The target was single-stranded DNA-binding protein from Bacillales.

Target sequence: MRFERILSHRCTIILTGQKIGETEYGKPIYGELPIENVPCRADQIRRKASVDQYGVDFIIENILFVGPDQQIPSDAKIKHIQDLQGNVVLEGVYSPQNVKPVYSKVRLHHYEITLQKESDSDGKKES

Starting minibinder sequence: SPELRREIEELMREFMRLFREALRKPVSPDTRDEIHLVREYVLEAKEGIGDELSFIRFIRIIINVLKEIINQ

All structures and outcomes described here were predicted by computer, and none was measured in an experiment.

## Step 1: I61A

With I61A in place, the binder was predicted to outbind the starting design. On the binder's third helix, isoleucine had pressed against target strand residues R41, D43 and F65, whereas alanine kept only F65. Elsewhere, binder S54 settled against target V102, and binder Y41 traded packing on target H109 for a hydrogen bond to the backbone of target R2. The branched side chain may have been too bulky for this partly charged patch. The variant became the working design.

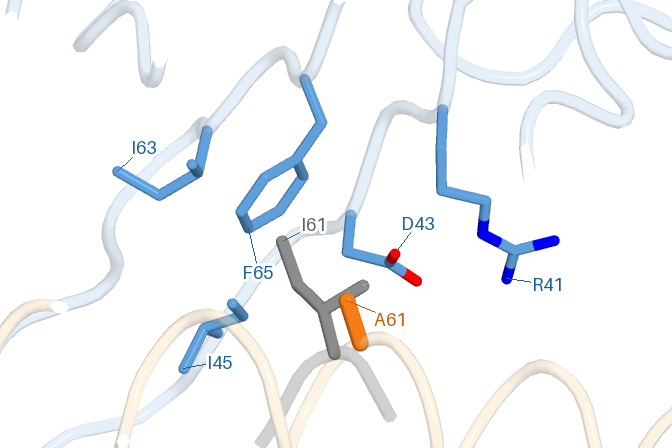
I61A beside target R41, D43 and F65, with the old side chain in gray, the new one in orange and target residues in blue. The close-ups each come from a single predicted structure, whose polar contacts are dashed; the text follows the consensus of the predictions, so the two can differ.

## Step 2: E44D+E68R

Variant E44D+E68R was computed to be strongly affinity-lowering. In the working design, E44 on helix 2 formed a salt bridge with target R107, and E68 on helix 3 formed one with target R41. The variant could not be placed reliably on the target. Aspartate has less reach than glutamate, and an arginine facing R41 would meet a like charge, so either swap could have contributed.

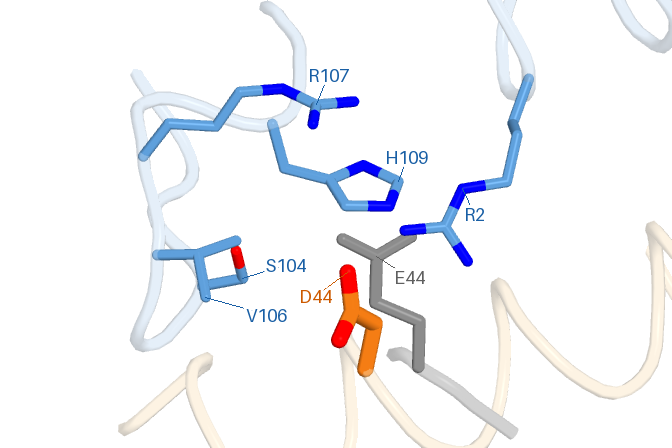
E44D with target R2, S104, R107 and H109.

## Step 3: E44W+E68Y

When the binder took on E44W+E68Y, its predicted engagement with the target was severely impaired. Aromatic rings replaced the same glutamates, and no dependable bound arrangement emerged. Such rings can stack against arginine, but they carry no negative charge and apparently could not stand in for the salt bridges to target R107 and R41.

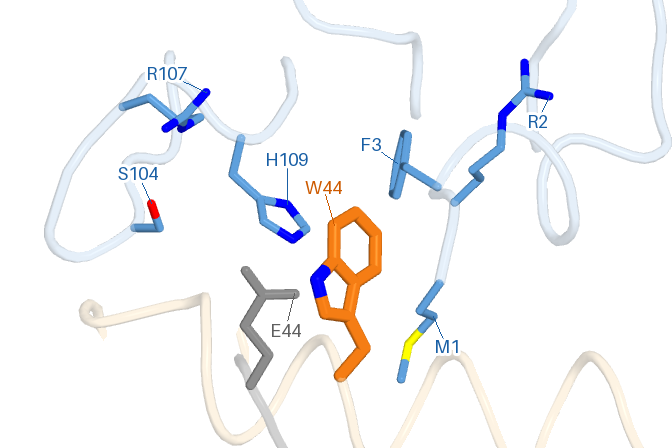
E44W with target R2, F3, S104, R107 and H109.

## Step 4: G48D+N64V

The E44- and E68-bearing working design next received G48D+N64V, and the variant was expected to bind far worse. Binder G48, at the end of helix 2, had lightly brushed target Y103, S104 and K105, while binder N64 on helix 3 had hydrogen-bonded to target D43. The variant's position on the target was uncertain. Valine's side chain cannot make that bond, and an aspartate may have crowded the space by the glycine, but the effects were not separable.

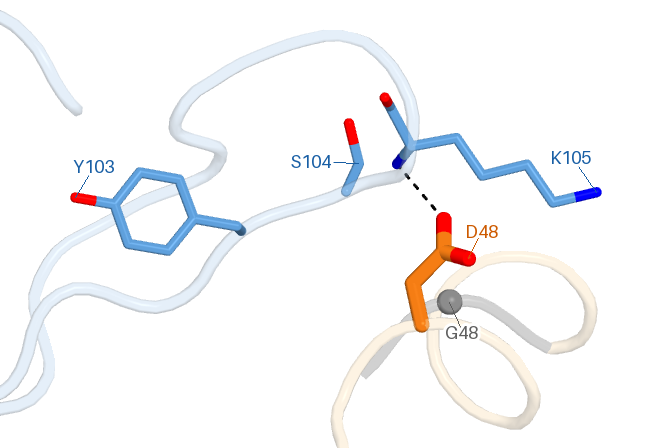
G48D with target Y103, S104 and K105.

## Step 5: E44H

For variant E44H, predicted affinity was lower than that of the working design. The glutamate's salt bridge to R107, in a target loop, disappeared, and histidine only grazed target S104. Histidine is mostly uncharged at neutral pH, so this lone swap suggested that a negative charge was useful at binder position 44.

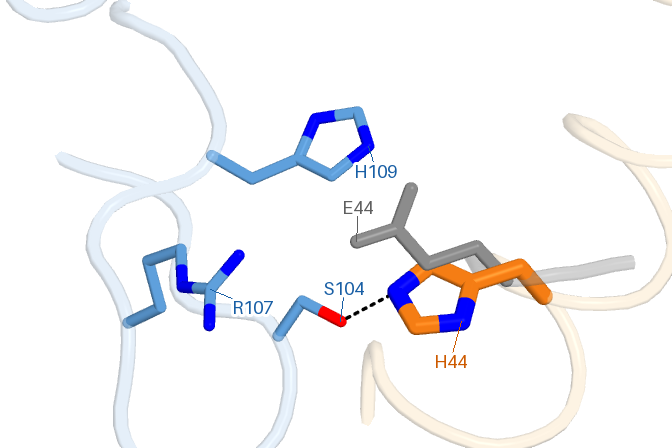
E44H with target S104, R107 and H109.

## Step 6: E68N

With E68N in place, the modelled binder underperformed the working design. Asparagine is polar, but it is neutral and shorter than the glutamate that had paired with target R41. The variant had no trustworthy placement from which to read new contacts, though loss of that salt bridge was a plausible cause.

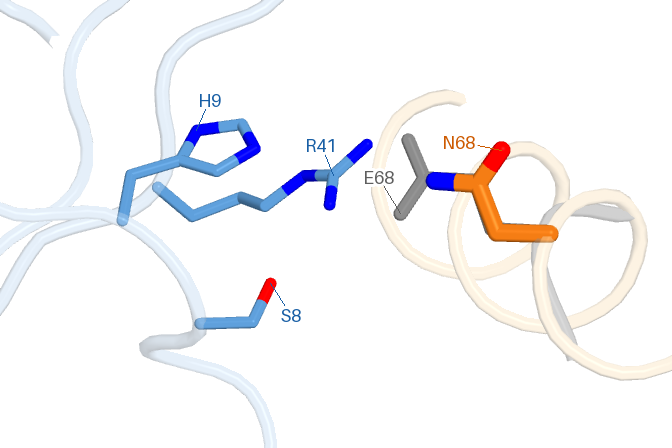
E68N, laid onto the working design's pose, with target S8, H9 and R41.

## Step 7: A61G

Variant A61G was classed as affinity-lowering in the predictions. The alanine's methyl group had rested on target F65, whereas glycine lost that contact and only skimmed target R41 and D43. Binder E44 gained a hydrogen bond to target S104, but binder R57 stopped packing against target E112. Together with step 1, this suggested that position 61 suited a small side chain better than a bulky one or none. Glycine's flexibility may also have loosened the helix.

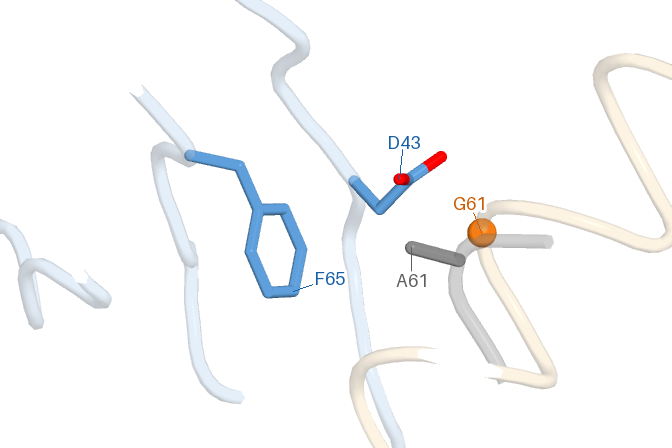
A61G with target D43 and F65.

## Step 8: I49H

When the binder took on I49H, its computed engagement stayed about the same. In the binder loop between helices 2 and 3, isoleucine had leaned on target V102; histidine instead made a backbone-to-backbone hydrogen bond with target Y103. Other contacts shifted both ways, with binder F58 reaching target F65 and binder S54 leaving V102. Gains and losses seemed to cancel, and the working design kept I49.

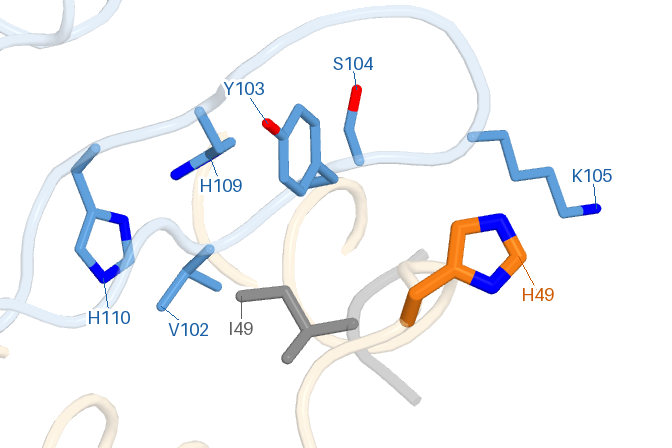
I49H with target V102, Y103, S104 and H109.

## Step 9: F58V+V65W

The F58V+V65W variant was predicted to bind worse. On helix 3, binder F58 had nestled among target F3, H109 and H110, of which valine reached only F3. At binder position 65, valine's contact with target R41 gave way to a tryptophan that lay against target I6 and hydrogen-bonded to the backbone of target R5. These additions may not have made up for the missing phenyl ring, although the tryptophan could have carried its own cost.

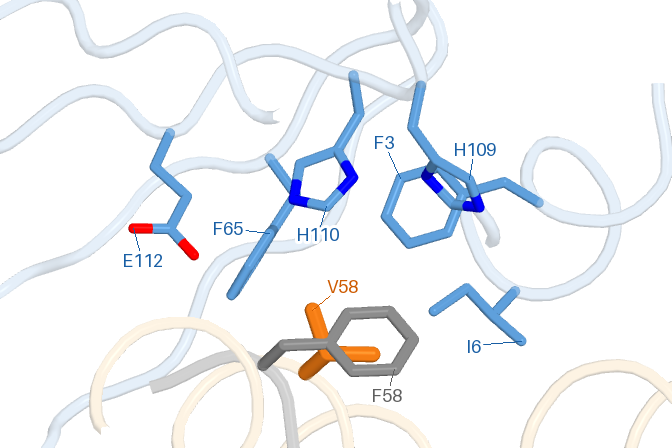
F58V with target F3, F65, H109 and H110.

## Step 10: N64L

For variant N64L, computed affinity fell below that of the working design. Asparagine had hydrogen-bonded to target D43, while leucine made only glancing contact with target R41 and D43. The side chains are broadly similar in size, so the likely problem was putting a hydrocarbon beside charged groups that it could not bond with.

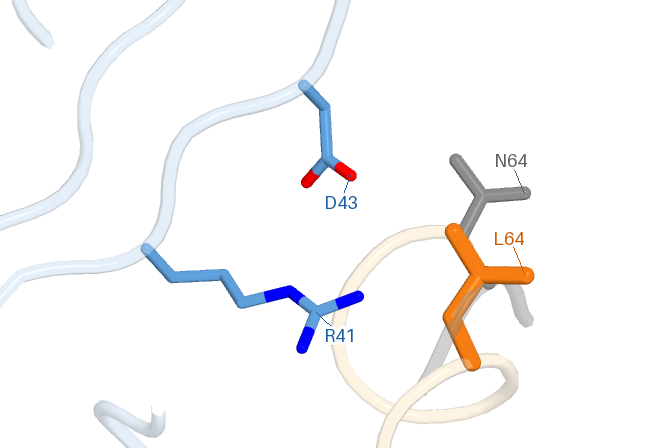
N64L with target R41 and D43.

## Step 11: E68L

With E68L in place, the binder was predicted to fall far short of the working design. Leucine removed the charge that had paired with target R41, and the binder found no convincing seat on the target. The drop was larger than with asparagine, which suggested a preference here for an acid first, a neutral polar group next and a hydrophobic group last.

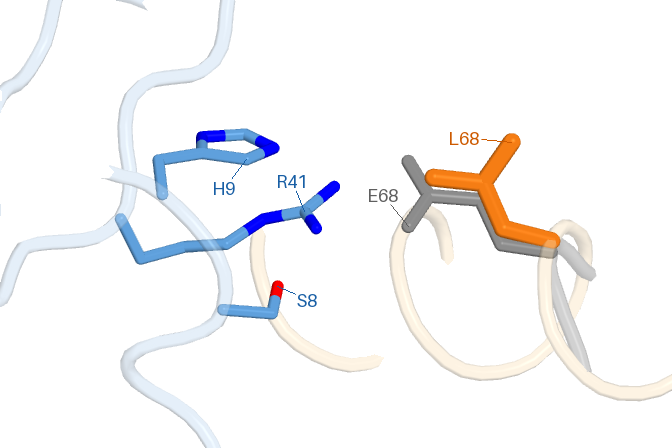
E68L, laid onto the working design's pose, with target S8, H9 and R41.

## Step 12: G50D+R57K

Variant G50D+R57K was computed to be strongly affinity-enhancing. In the binder loop, G50 had made no lasting target contact, and aspartate only just reached target Y103. On helix 3, lysine kept arginine's salt bridges to target E61 and E112 and remained near the like charge of target R47, but its packing moved from target I63 and E112 to I45. Binder Y41 exchanged its bond to the target R2 backbone for packing and a hydrogen bond with target H109, and binder E44 gained a salt bridge to R2.

The slimmer lysine may have fitted the target strands better, or aspartate may have steadied the loop; this step could not tell which. Both swaps entered the working design.

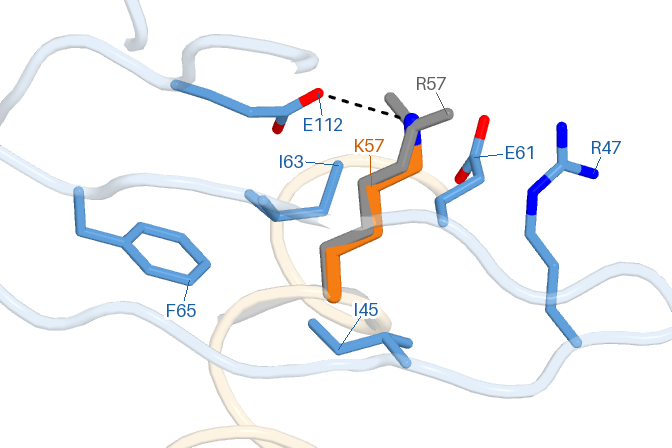
R57K with target I45, R47, E61, I63 and E112.

## Step 13: I49S+F58V

When the binder took on I49S+F58V, its predicted engagement was badly impaired relative to the new working design. There, binder I49 had lain against target V102, S104 and H109, and binder F58 against target F3, I6, H109 and H110. No reliable complex was obtained for the variant. Shrinking both side chains probably stripped away much of the nonpolar packing around H109. As in step 9, F58V had a partner, so its own share was unknown.

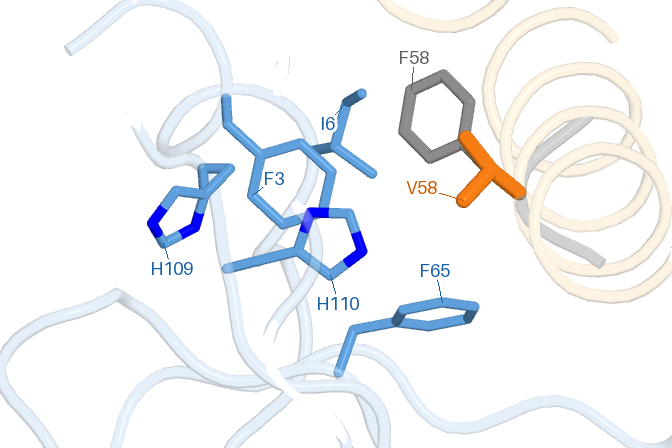
F58V with target F3, I6, H109 and H110.

## Step 14: Y41S+K57R

The Y41S+K57R variant was expected to bind less well. On helix 2, binder Y41 had spread across target R2, F3, I6 and H109 and hydrogen-bonded to H109, whereas serine scarcely reached R2. The restored arginine still paired with target E61 and E112 and lay against target I45 and F65. Losing the tyrosine ring was the more visible change, but reversing part of step 12 may also have mattered.

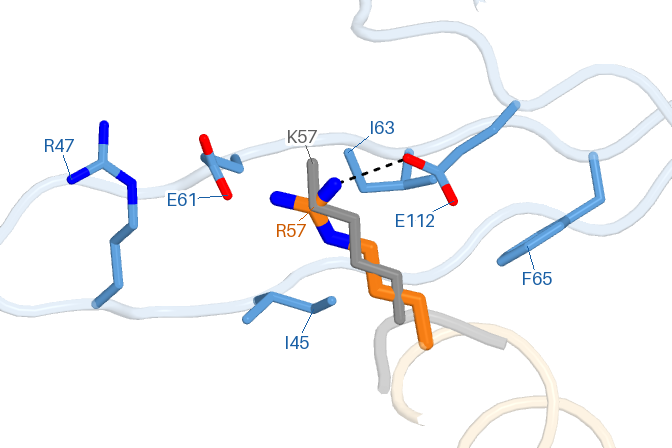
K57R with target I45, E61, F65 and E112.

## Step 15: G48N+A61Q

For variant G48N+A61Q, predicted affinity was far lower than for the working design. Binder G48 had shared a backbone-to-backbone hydrogen bond with target K105, and binder A61 had fitted against target D43 and F65. How the variant would sit was unclear. Both swaps added bulk where the chains ran close together, so crowding at either site was a reasonable explanation.

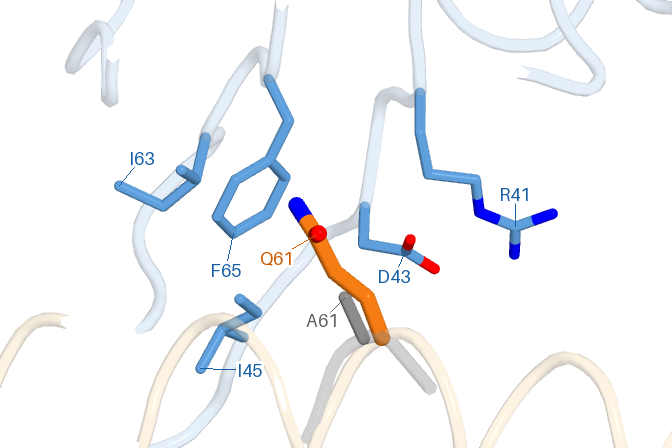
A61Q, laid onto the working design's pose, with target R41, D43 and F65.

## Step 16: A61R+I62W

With A61R+I62W in place, the modelled binder underperformed the working design by a wide margin. These neighbors on helix 3 had met different patches, A61 touching target D43 and F65, and I62 touching target I6. Arginine could in principle pair with D43, yet no credible binding geometry appeared. The large side chains may have held the helix away from the target, although neither swap was tested alone.

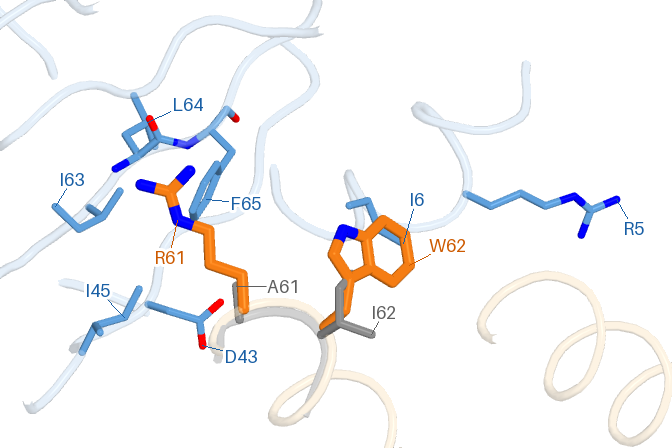
A61R+I62W, laid onto the working design's pose, with target R5, I6, D43 and F65.

## Step 17: V65I+E68H

Variant V65I+E68H was predicted to be sharply affinity-lowering. Isoleucine kept valine's contact with target R41 and added target I6, but histidine lost the salt bridge to R41 and found no stable partner. On helix 2, binder Y41 also let go of target H109, and binder E44 lost its salt bridge to target R2. The lone swaps in steps 6 and 11 made E68H the likelier cause, without clearing V65I.

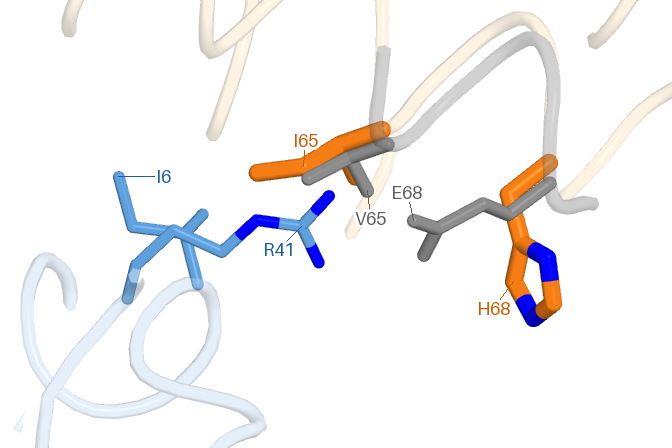
V65I+E68H with target I6 and R41.

## Step 18: E34T

When the binder took on E34T, its predicted engagement was enhanced. On helix 2, glutamate had made only faint contact with target R5, and threonine was similarly light against R5 and I6 of that target helix, so the local contacts did not explain the gain. Nearby, binder L37 reached I6, and binder Y41 bonded to the backbone of target F3, while its hydrogen bond to target H109 gave way to a backbone one. Binder E44 lost its salt bridge to target R2, and binder G48 its bond to target K105. The helix may have shifted slightly. E34T joined the working design.

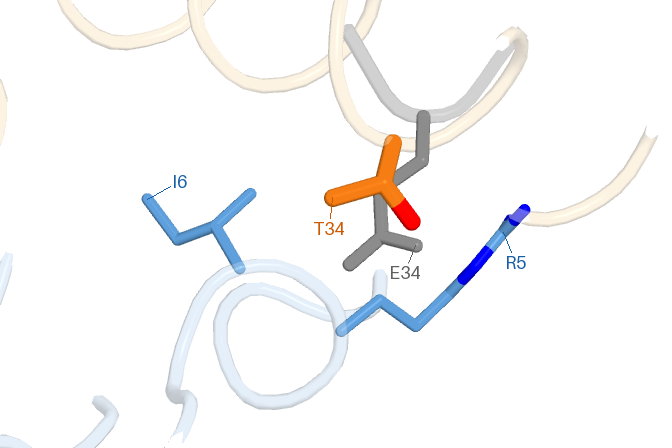
E34T, with the previous binder laid onto the new pose, beside target R5 and I6.

## Step 19: E44A

The E44A variant was computed to bind worse. Glutamate had formed a salt bridge with target R107, hydrogen-bonded to target S104 and rested against both S104 and target H109. Alanine kept only a trace of the S104 contact, and binder Y41 also lost its hold on H109. New contacts from binder G48 to target K105 and binder I49 to S104 apparently did not compensate. As with histidine, removing the acid seemed costly, and E44 stayed.

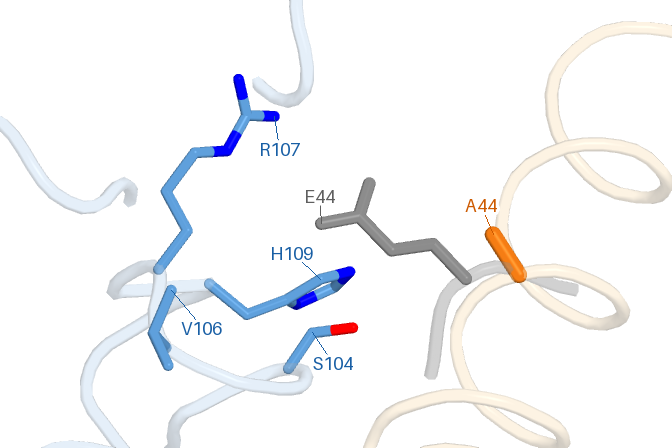
E44A with target S104, R107 and H109.

## What the predictions favored

The best design carried E34T+G50D+R57K+I61A. It was predicted to bind far better than the start, and its interface was modelled with confidence.

Final sequence: SPELRREIEELMREFMRLFREALRKPVSPDTRDTIHLVREYVLEAKEGIDDELSFIKFIRAIINVLKEIINQ

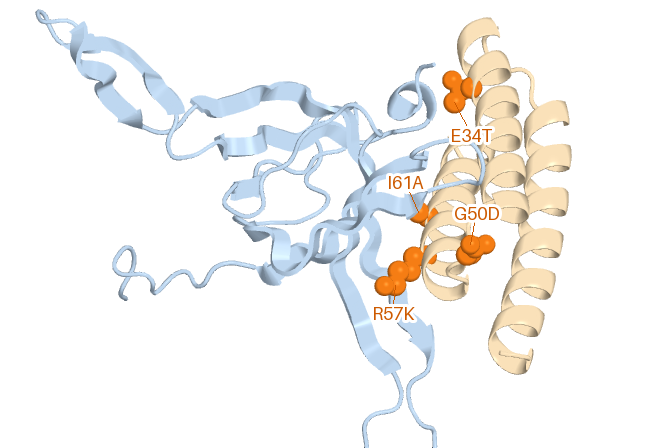
The whole final complex, with the target in pale blue, the binder in pale orange and the side chains that differ from the start as orange spheres.

At the center of the interface, the predictions favored large aromatic side chains at binder positions 41 and 58. Y41 covered target R2, F3, I6 and H109, and F58 met target F3, F65, H109 and H110. Variants that shrank either fared worse, though each included a second swap. Position 61, facing target D43 and F65, did best with alanine, ahead of both isoleucine and glycine.

Around that center, they favored matched polar partners: binder E44 for target R107, binder E68 for target R41 and binder N64 for target D43. A positive residue at binder position 57 paired with target E61 and E112, and lysine there did best in company with binder D50. Threonine was preferred to glutamate at binder position 34 for no clear local reason, and position 49 accepted either isoleucine or histidine.

The predictions argued against replacing the glutamates at binder positions 44 and 68, or putting a hydrophobic residue such as leucine at 64 or 68. They also disfavored bulk at 61 and, on the weaker evidence of paired swaps, larger side chains at 48 and 62.